# Nanobody binding to an HPr-rel-A system PqqD family peptide chaperone

Target, HPr-rel-A system PqqD family peptide chaperone: MSKPMIWHIISPLSLHMRVWGNEAVAYDALSGNTHLLSLAAAQVLAKIREAPAHAASLAQVLTDLAPGESIDESHAKLEAILAELAGIFLITPAAP

Starting nanobody (numbered sequentially, like the target): QVQLVESGGGLVQAGGSLRLSCAASGYTFSILAEGWYRQAPGKERELVAGIKWSDGRTYYADSVKGRFTISRDNAKNTVYLQMNSLKPEDTAVYYCAALMYRDKPRFYWGQGTQVTVSS

Folding the sequences together gives this model.
Amino acid sequence: MSKPMIWHIISPLSLHMRVWGNEAVAYDALSGNTHLLSLAAAQVLAKIREAPAHAASLAQVLTDLAPGESIDESHAKLEAILAELAGIFLITPAAP
Amino acid sequence: QVQLVESGGGLVQAGGSLRLSCAASGYTFSILAEGWYRQAPGKERELVAGIKWSDGRTYYADSVKGRFTISRDNAKNTVYLQMNSLKPEDTAVYYCAALMYRDKPRFYWGQGTQVTVSS
């Protein structure tokens, strides 16, 4: 069993975000990469930017955004969002 | 289980080149992304280069752009880091990492390979 992961921003001072409508853009000034994100992904990313966070506190962000969803639905969404953000190199788990 | 095995590290003179390899062993899973991290003594681990599996999009830290190239061999489940124009500042332990999916996304780390660049 892996330990619960704590997520943090790879390059916090280089990350810039703008939100409009149901979408957001994340720009990493260090790499020059620009990414289109859903509002949910942007909110999760913003929460991690405030402080490194583990999945339980991040799941609460999604529950707050969609209070009609079950806890299982929120956790499934969170797993997909974390994989997306890690896969485009905006976040990384803390080394054990 | 899944293991990531790095190879290709060693001692090299400044200006030289090394090629690191990261091979996955054990069960094969759907790879979502792979990357190389490094950690110098007294410093935090940093992402050096990454590659997104589905579309091949790459990431490079600013300190290595133009000198390092990440690539992959899909047939061998192997990712490479070609490091050219090496500087003493590149001295670190280099770790391979992979984000894989089987039943949920999971992050896997190699045990690291030492790269030492002497002047």

All structures and binding outcomes described here are computed predictions, not measurements.

## CDR2 and CDR3 contacts

Step 1 introduces K52→T, Y59→K, P105→N and F107→L into the starting nanobody, which serves as the template, the best design so far. The predicted effect is negative. In the template, K52 grazes target G87, I88 and F89, Y59 rests against F89, P105 meets E79 and A83, and F107 lies on P93. The variant has no reliable modelled placement. Removing three rings may cost nonpolar contact, but no single mutation can be blamed.

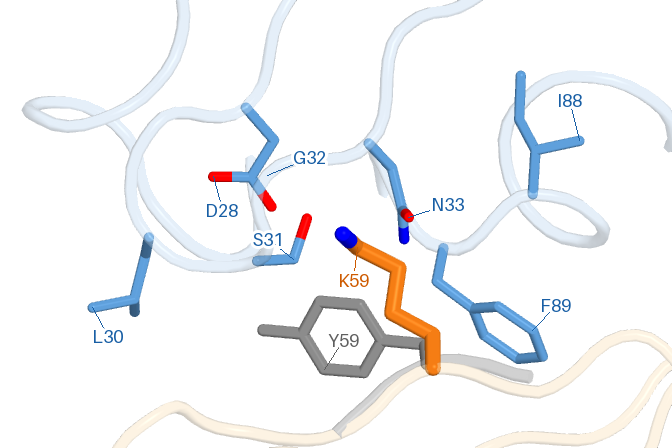
Y59→K overlaid on the template's pose, with the old side chain gray, the new one orange and target residues, including L30, N33 and F89, blue. Here and below, any dashes link polar atoms that lie close in one sampled model; a bond that most other predictions lack is treated as absent in the text.

Step 2 combines Y59→M, L99→T, K104→R and F107→Y, with a negative predicted effect. The original residues contact target F89, A86, E79 and P93, respectively. How their replacements sit is uncertain, so their contributions cannot be separated, and the template is kept.

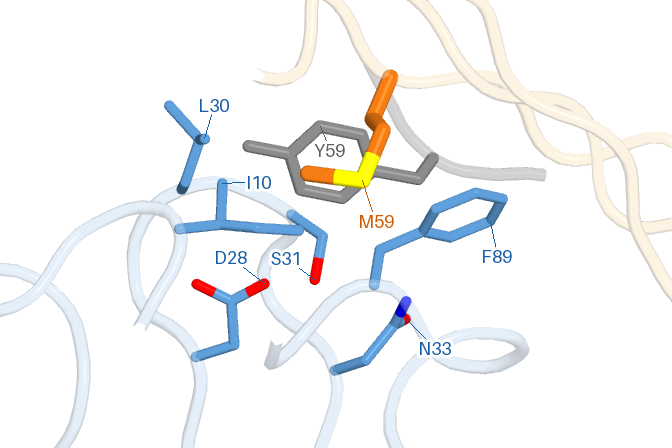
Y59→M with target I10, L30, N33 and F89.

For step 3, K52→D, Y59→I, L99→K and F107→V, the predicted effect is negative. The set puts a charge where L99 meets target A86, reverses the charge near F89, and shrinks the side chains facing F89 and P93. Any of these could disturb a mostly nonpolar surface, and the complex is too poorly defined to show which.

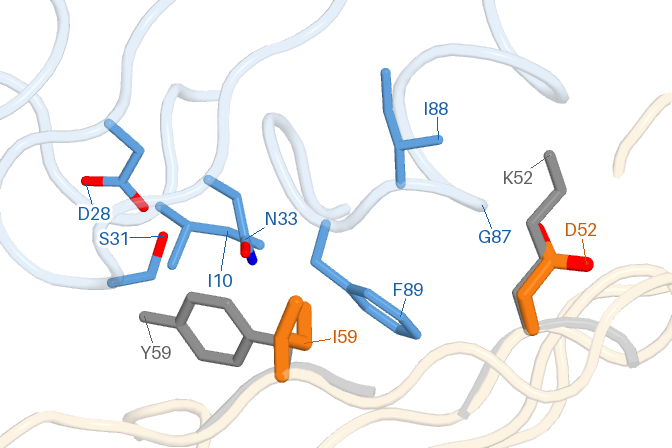
Y59→I and K52→D overlaid on the template's pose, near target I10, I88 and F89.

## CDR3 along the target helix

Step 4 makes the single mutation P105→V, and the predicted effect is strongly positive. Proline contacts target E79 and A83. Valine keeps A83, reaches W7 and L82, and forms a backbone hydrogen bond to E79, while binder Y101 gains contact with A80. Unlike proline, valine has a backbone NH to donate, and its compact branched side chain appears to suit the nonpolar patch between the helix and W7. This variant becomes the template.

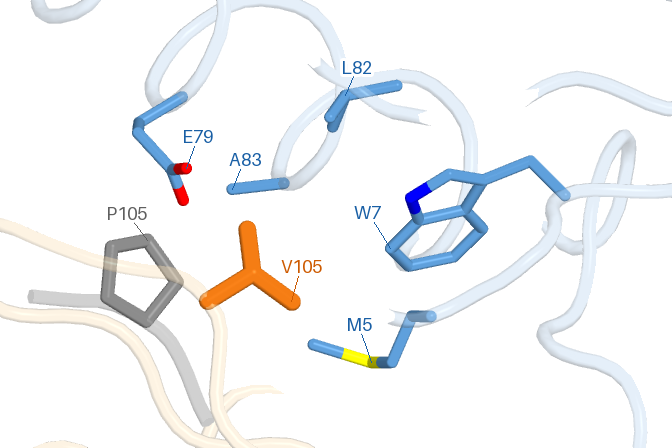
P105→V with target W7, E79, L82 and A83.

In step 5, V105→I has a negative predicted effect. Isoleucine retains the contacts with target W7, L82 and A83 and the backbone hydrogen bond, but binder K104 loses contact with E79. The extra carbon finds no new partner and may nudge the loop out of position. V105 stays.

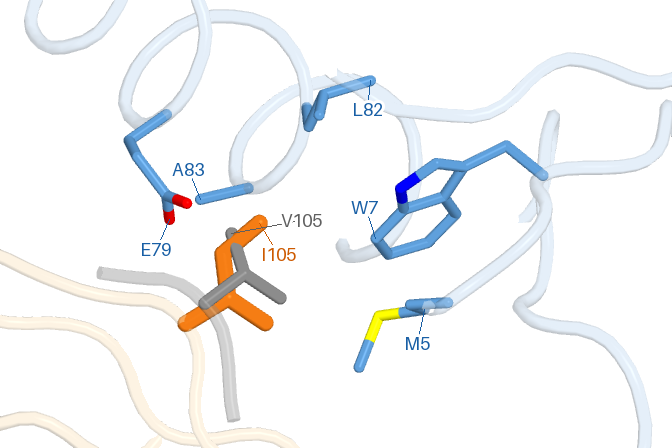
V105→I with target W7, E79, L82 and A83.

Step 6 tests K104→I, whose predicted effect is neutral. Isoleucine lies against target E79 as lysine does, and binder Y59 picks up a contact with target L30. Despite the acidic neighbour, a positive charge at position 104 seems unnecessary. The mutation is not carried forward.

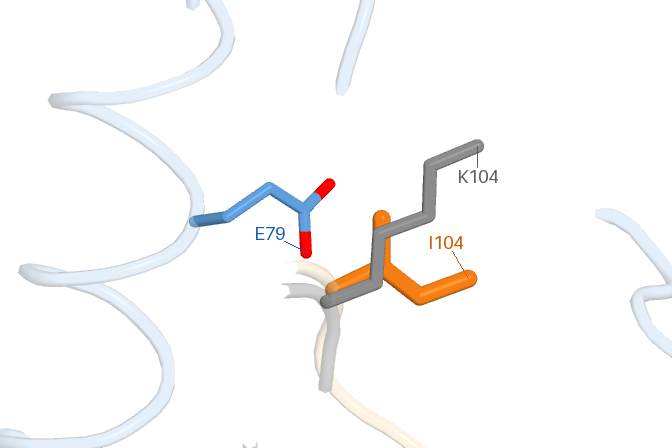
K104→I beside target E79.

Step 7 brings together I51→L, K52→Y, Y101→A and D103→E. Their predicted effect is strongly negative. In the template, I51 and K52 make only glancing contact around target F89, as D103 does with E79, whereas Y101 covers E79, A80 and A83. Losing that ring is a plausible cause, but the variant cannot be placed with confidence and the other mutations may contribute.

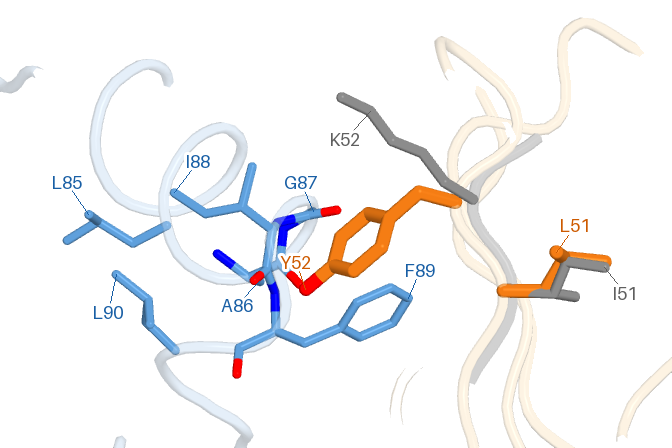
K52→Y and I51→L overlaid on the template's pose, near target G87, I88 and F89.

With Y101→E alone, step 8 gives a strongly negative predicted effect. Tyrosine spreads across target E79, A80 and A83, and with glutamate no dependable binding geometry emerges. Glutamate offers less surface to the two alanines and could repel E79. Together with step 7, this suggests that the helix favors a broad, uncharged side chain here.

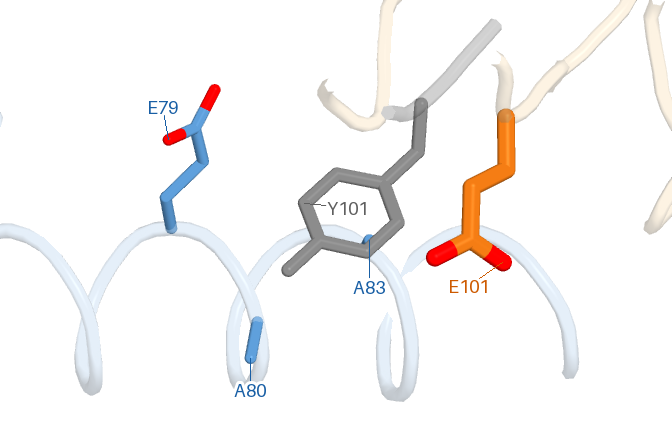
Y101→E with target E79, A80 and A83.

## Contacts around target F89, A86 and W7

The mutation in step 9 is Y59→E, and its predicted effect is strongly negative. The template's CDR2 tyrosine sits against target I10 and F89. Glutamate leaves both and instead touches and hydrogen-bonds to target N33. The new polar contact apparently does not compensate for the ring's hydrophobic contacts, so Y59 is retained.

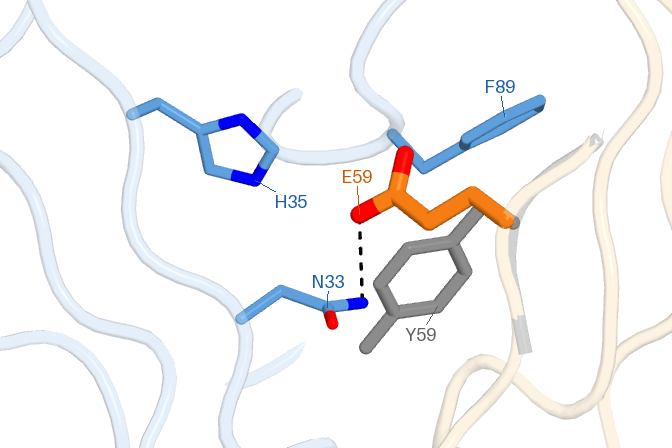
Y59→E near target N33, H35 and F89, with the old binder overlaid on the new pose.

Step 10, L99→N, has a strongly negative predicted effect. Leucine in CDR3 rests on target A86, while the asparagine variant has no well-defined position on the target. The two side chains are similar in size, which points to polarity as the problem: an alanine methyl group offers an amide no hydrogen-bonding partner.

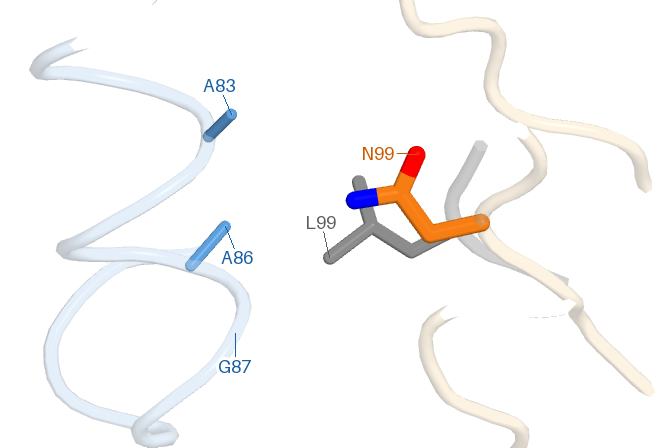
L99→N overlaid on the template's pose, near target A83, A86 and G87.

Step 11 applies A33→V, G50→A, L99→Q and F107→P, for a strongly negative predicted effect. In the template, binder A33 contacts target F89, G50 just reaches it, L99 meets A86, and F107 spans W7 and P93. The variant's placement is unresolved. A polar residue at 99 echoes step 10, but crowding near F89 or loss of the ring at 107 could also matter.

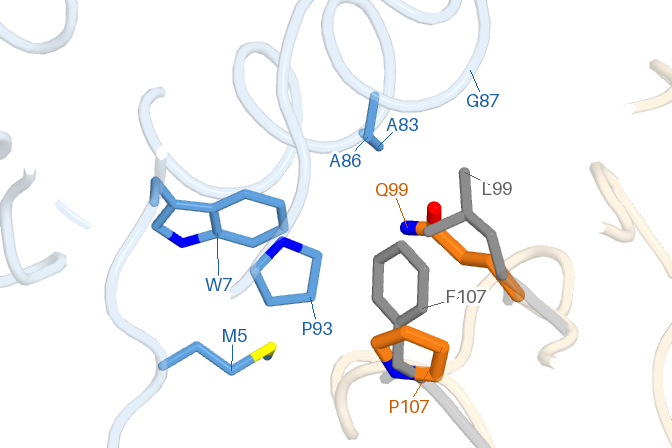
L99→Q and F107→P overlaid on the template's pose, near target W7, A86 and P93.

In step 12, V105→L, the predicted effect is strongly negative. Like isoleucine, leucine keeps target W7, L82 and A83 and the backbone bond to E79, while binder K104 loses its E79 contact. Both larger residues fare worse than valine, suggesting limited room. The contacts do not explain why leucine costs more than isoleucine.

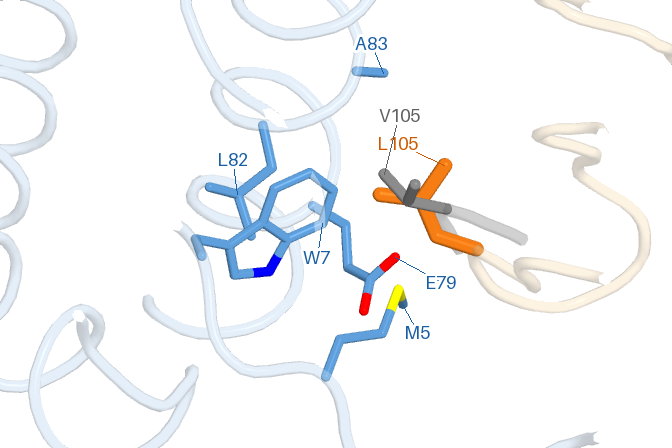
V105→L with target W7, E79, L82 and A83.

Step 13 makes F107→Y on its own, and the predicted effect is positive. The CDR3 ring stays against target W7 and P93 and now also reaches M5. No new hydrogen bond appears, so the gain may come from the slightly longer side chain covering more surface. The same mutation was part of the unfavorable set in step 2, on an earlier template, showing how a group can conceal a useful member. Y107 joins the template.

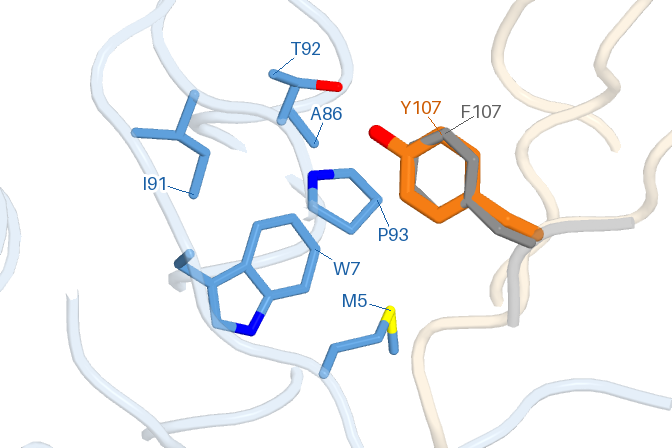
F107→Y with target M5, W7 and P93.

## The CDR loops at the rim

Step 14 combines F29→S, R57→L, M100→Y and K104→T. The predicted effect is positive. Binder positions 29 and 100 have no persistent target contact before or after, and threonine at 104 preserves the contact with E79. R57 only brushes target N33 and F89, whereas L57 settles against F89. Added hydrophobic contact there is a reasonable explanation, although no variant isolates it. All four mutations enter the template.

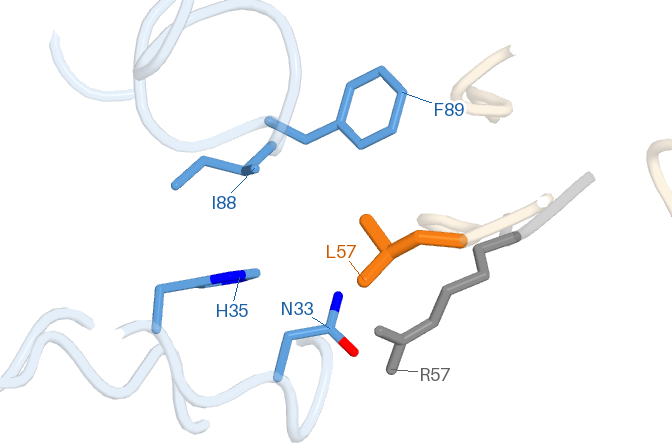
R57→L with target N33, H35, I88 and F89.

For E34→M in step 15, the predicted effect is neutral. The CDR1 glutamate makes marginal contact with target F89, and methionine has no lasting partner on the target. Binder V105 gains a contact with target M5, with no evident benefit. Position 34 seems to contribute little directly, and E34 remains.

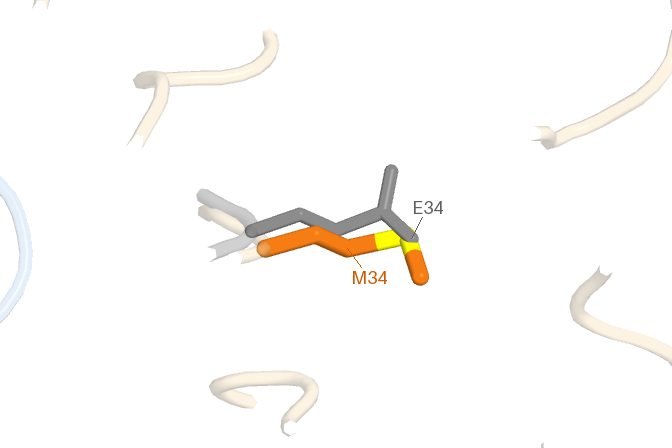
E34→M, with no target residue close enough to be drawn.

Step 16 introduces G50→Y, L57→F, T58→W and T104→Y, and the predicted effect is strongly negative. In the template, G50 lies at the edge of contact with target F89, L57 rests on it, T58 skims N33 and T104 meets E79. No trustworthy arrangement is found for the variant. Every replacement is a larger aromatic residue, so crowding is plausible, particularly in CDR2, but the cause is not isolated. The template stands.

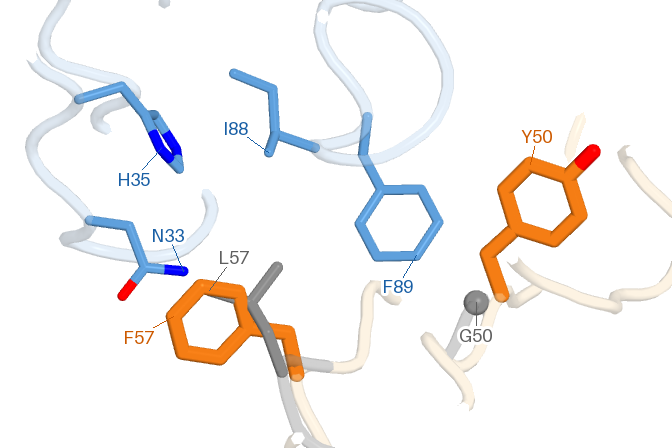
L57→F and G50→Y with target N33, H35, I88 and F89.

## The whole interface

The best design is the template from step 14, carrying F29→S, R57→L, M100→Y, K104→T, P105→V and F107→Y. Its predicted binding is far better than that of the starting nanobody, and its interface is modelled with confidence.

Final nanobody: QVQLVESGGGLVQAGGSLRLSCAASGYTSSILAEGWYRQAPGKERELVAGIKWSDGLTYYADSVKGRFTISRDNAKNTVYLQMNSLKPEDTAVYYCAALYYRDTVRYYWGQGTQVTVSS

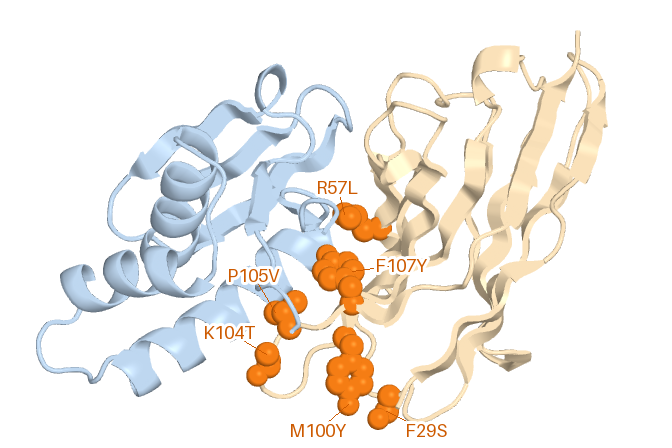
The final complex, with the target pale blue, the binder pale orange and side chains that differ from the start shown as orange spheres.

## What the target wants from a binder

The predictions favor a close, largely nonpolar CDR3 fit along the target helix and neighbouring strands. Valine suits binder position 105, touching target W7, L82 and A83 while its backbone hydrogen-bonds to E79. Tyrosine at 101 covers target E79, A80 and A83, leucine at 99 meets A86, and tyrosine at 107 lies against W7 and P93. Position 104 appears more tolerant and needs no positive charge.

A second hydrophobic patch centres on target F89, met by binder A33, L57 and Y59, with Y59 and framework L47 also contacting target I10. Elsewhere, binder L32 touches target A83, R45 touches A95 and D62 touches L30, while binder Y37 hydrogen-bonds to target T92 and K65 to the backbone of L30. These supporting residues were not varied, so their preferences are unknown.

The predictions disfavor proline, isoleucine or leucine at binder position 105, glutamate at 59 or 101, and a polar side chain such as asparagine at 99. Less certainly, they argue against adding several bulky aromatics at once around CDR2. Overall, they favor keeping the existing hydrophobic contacts and extending them with side chains sized to the available space.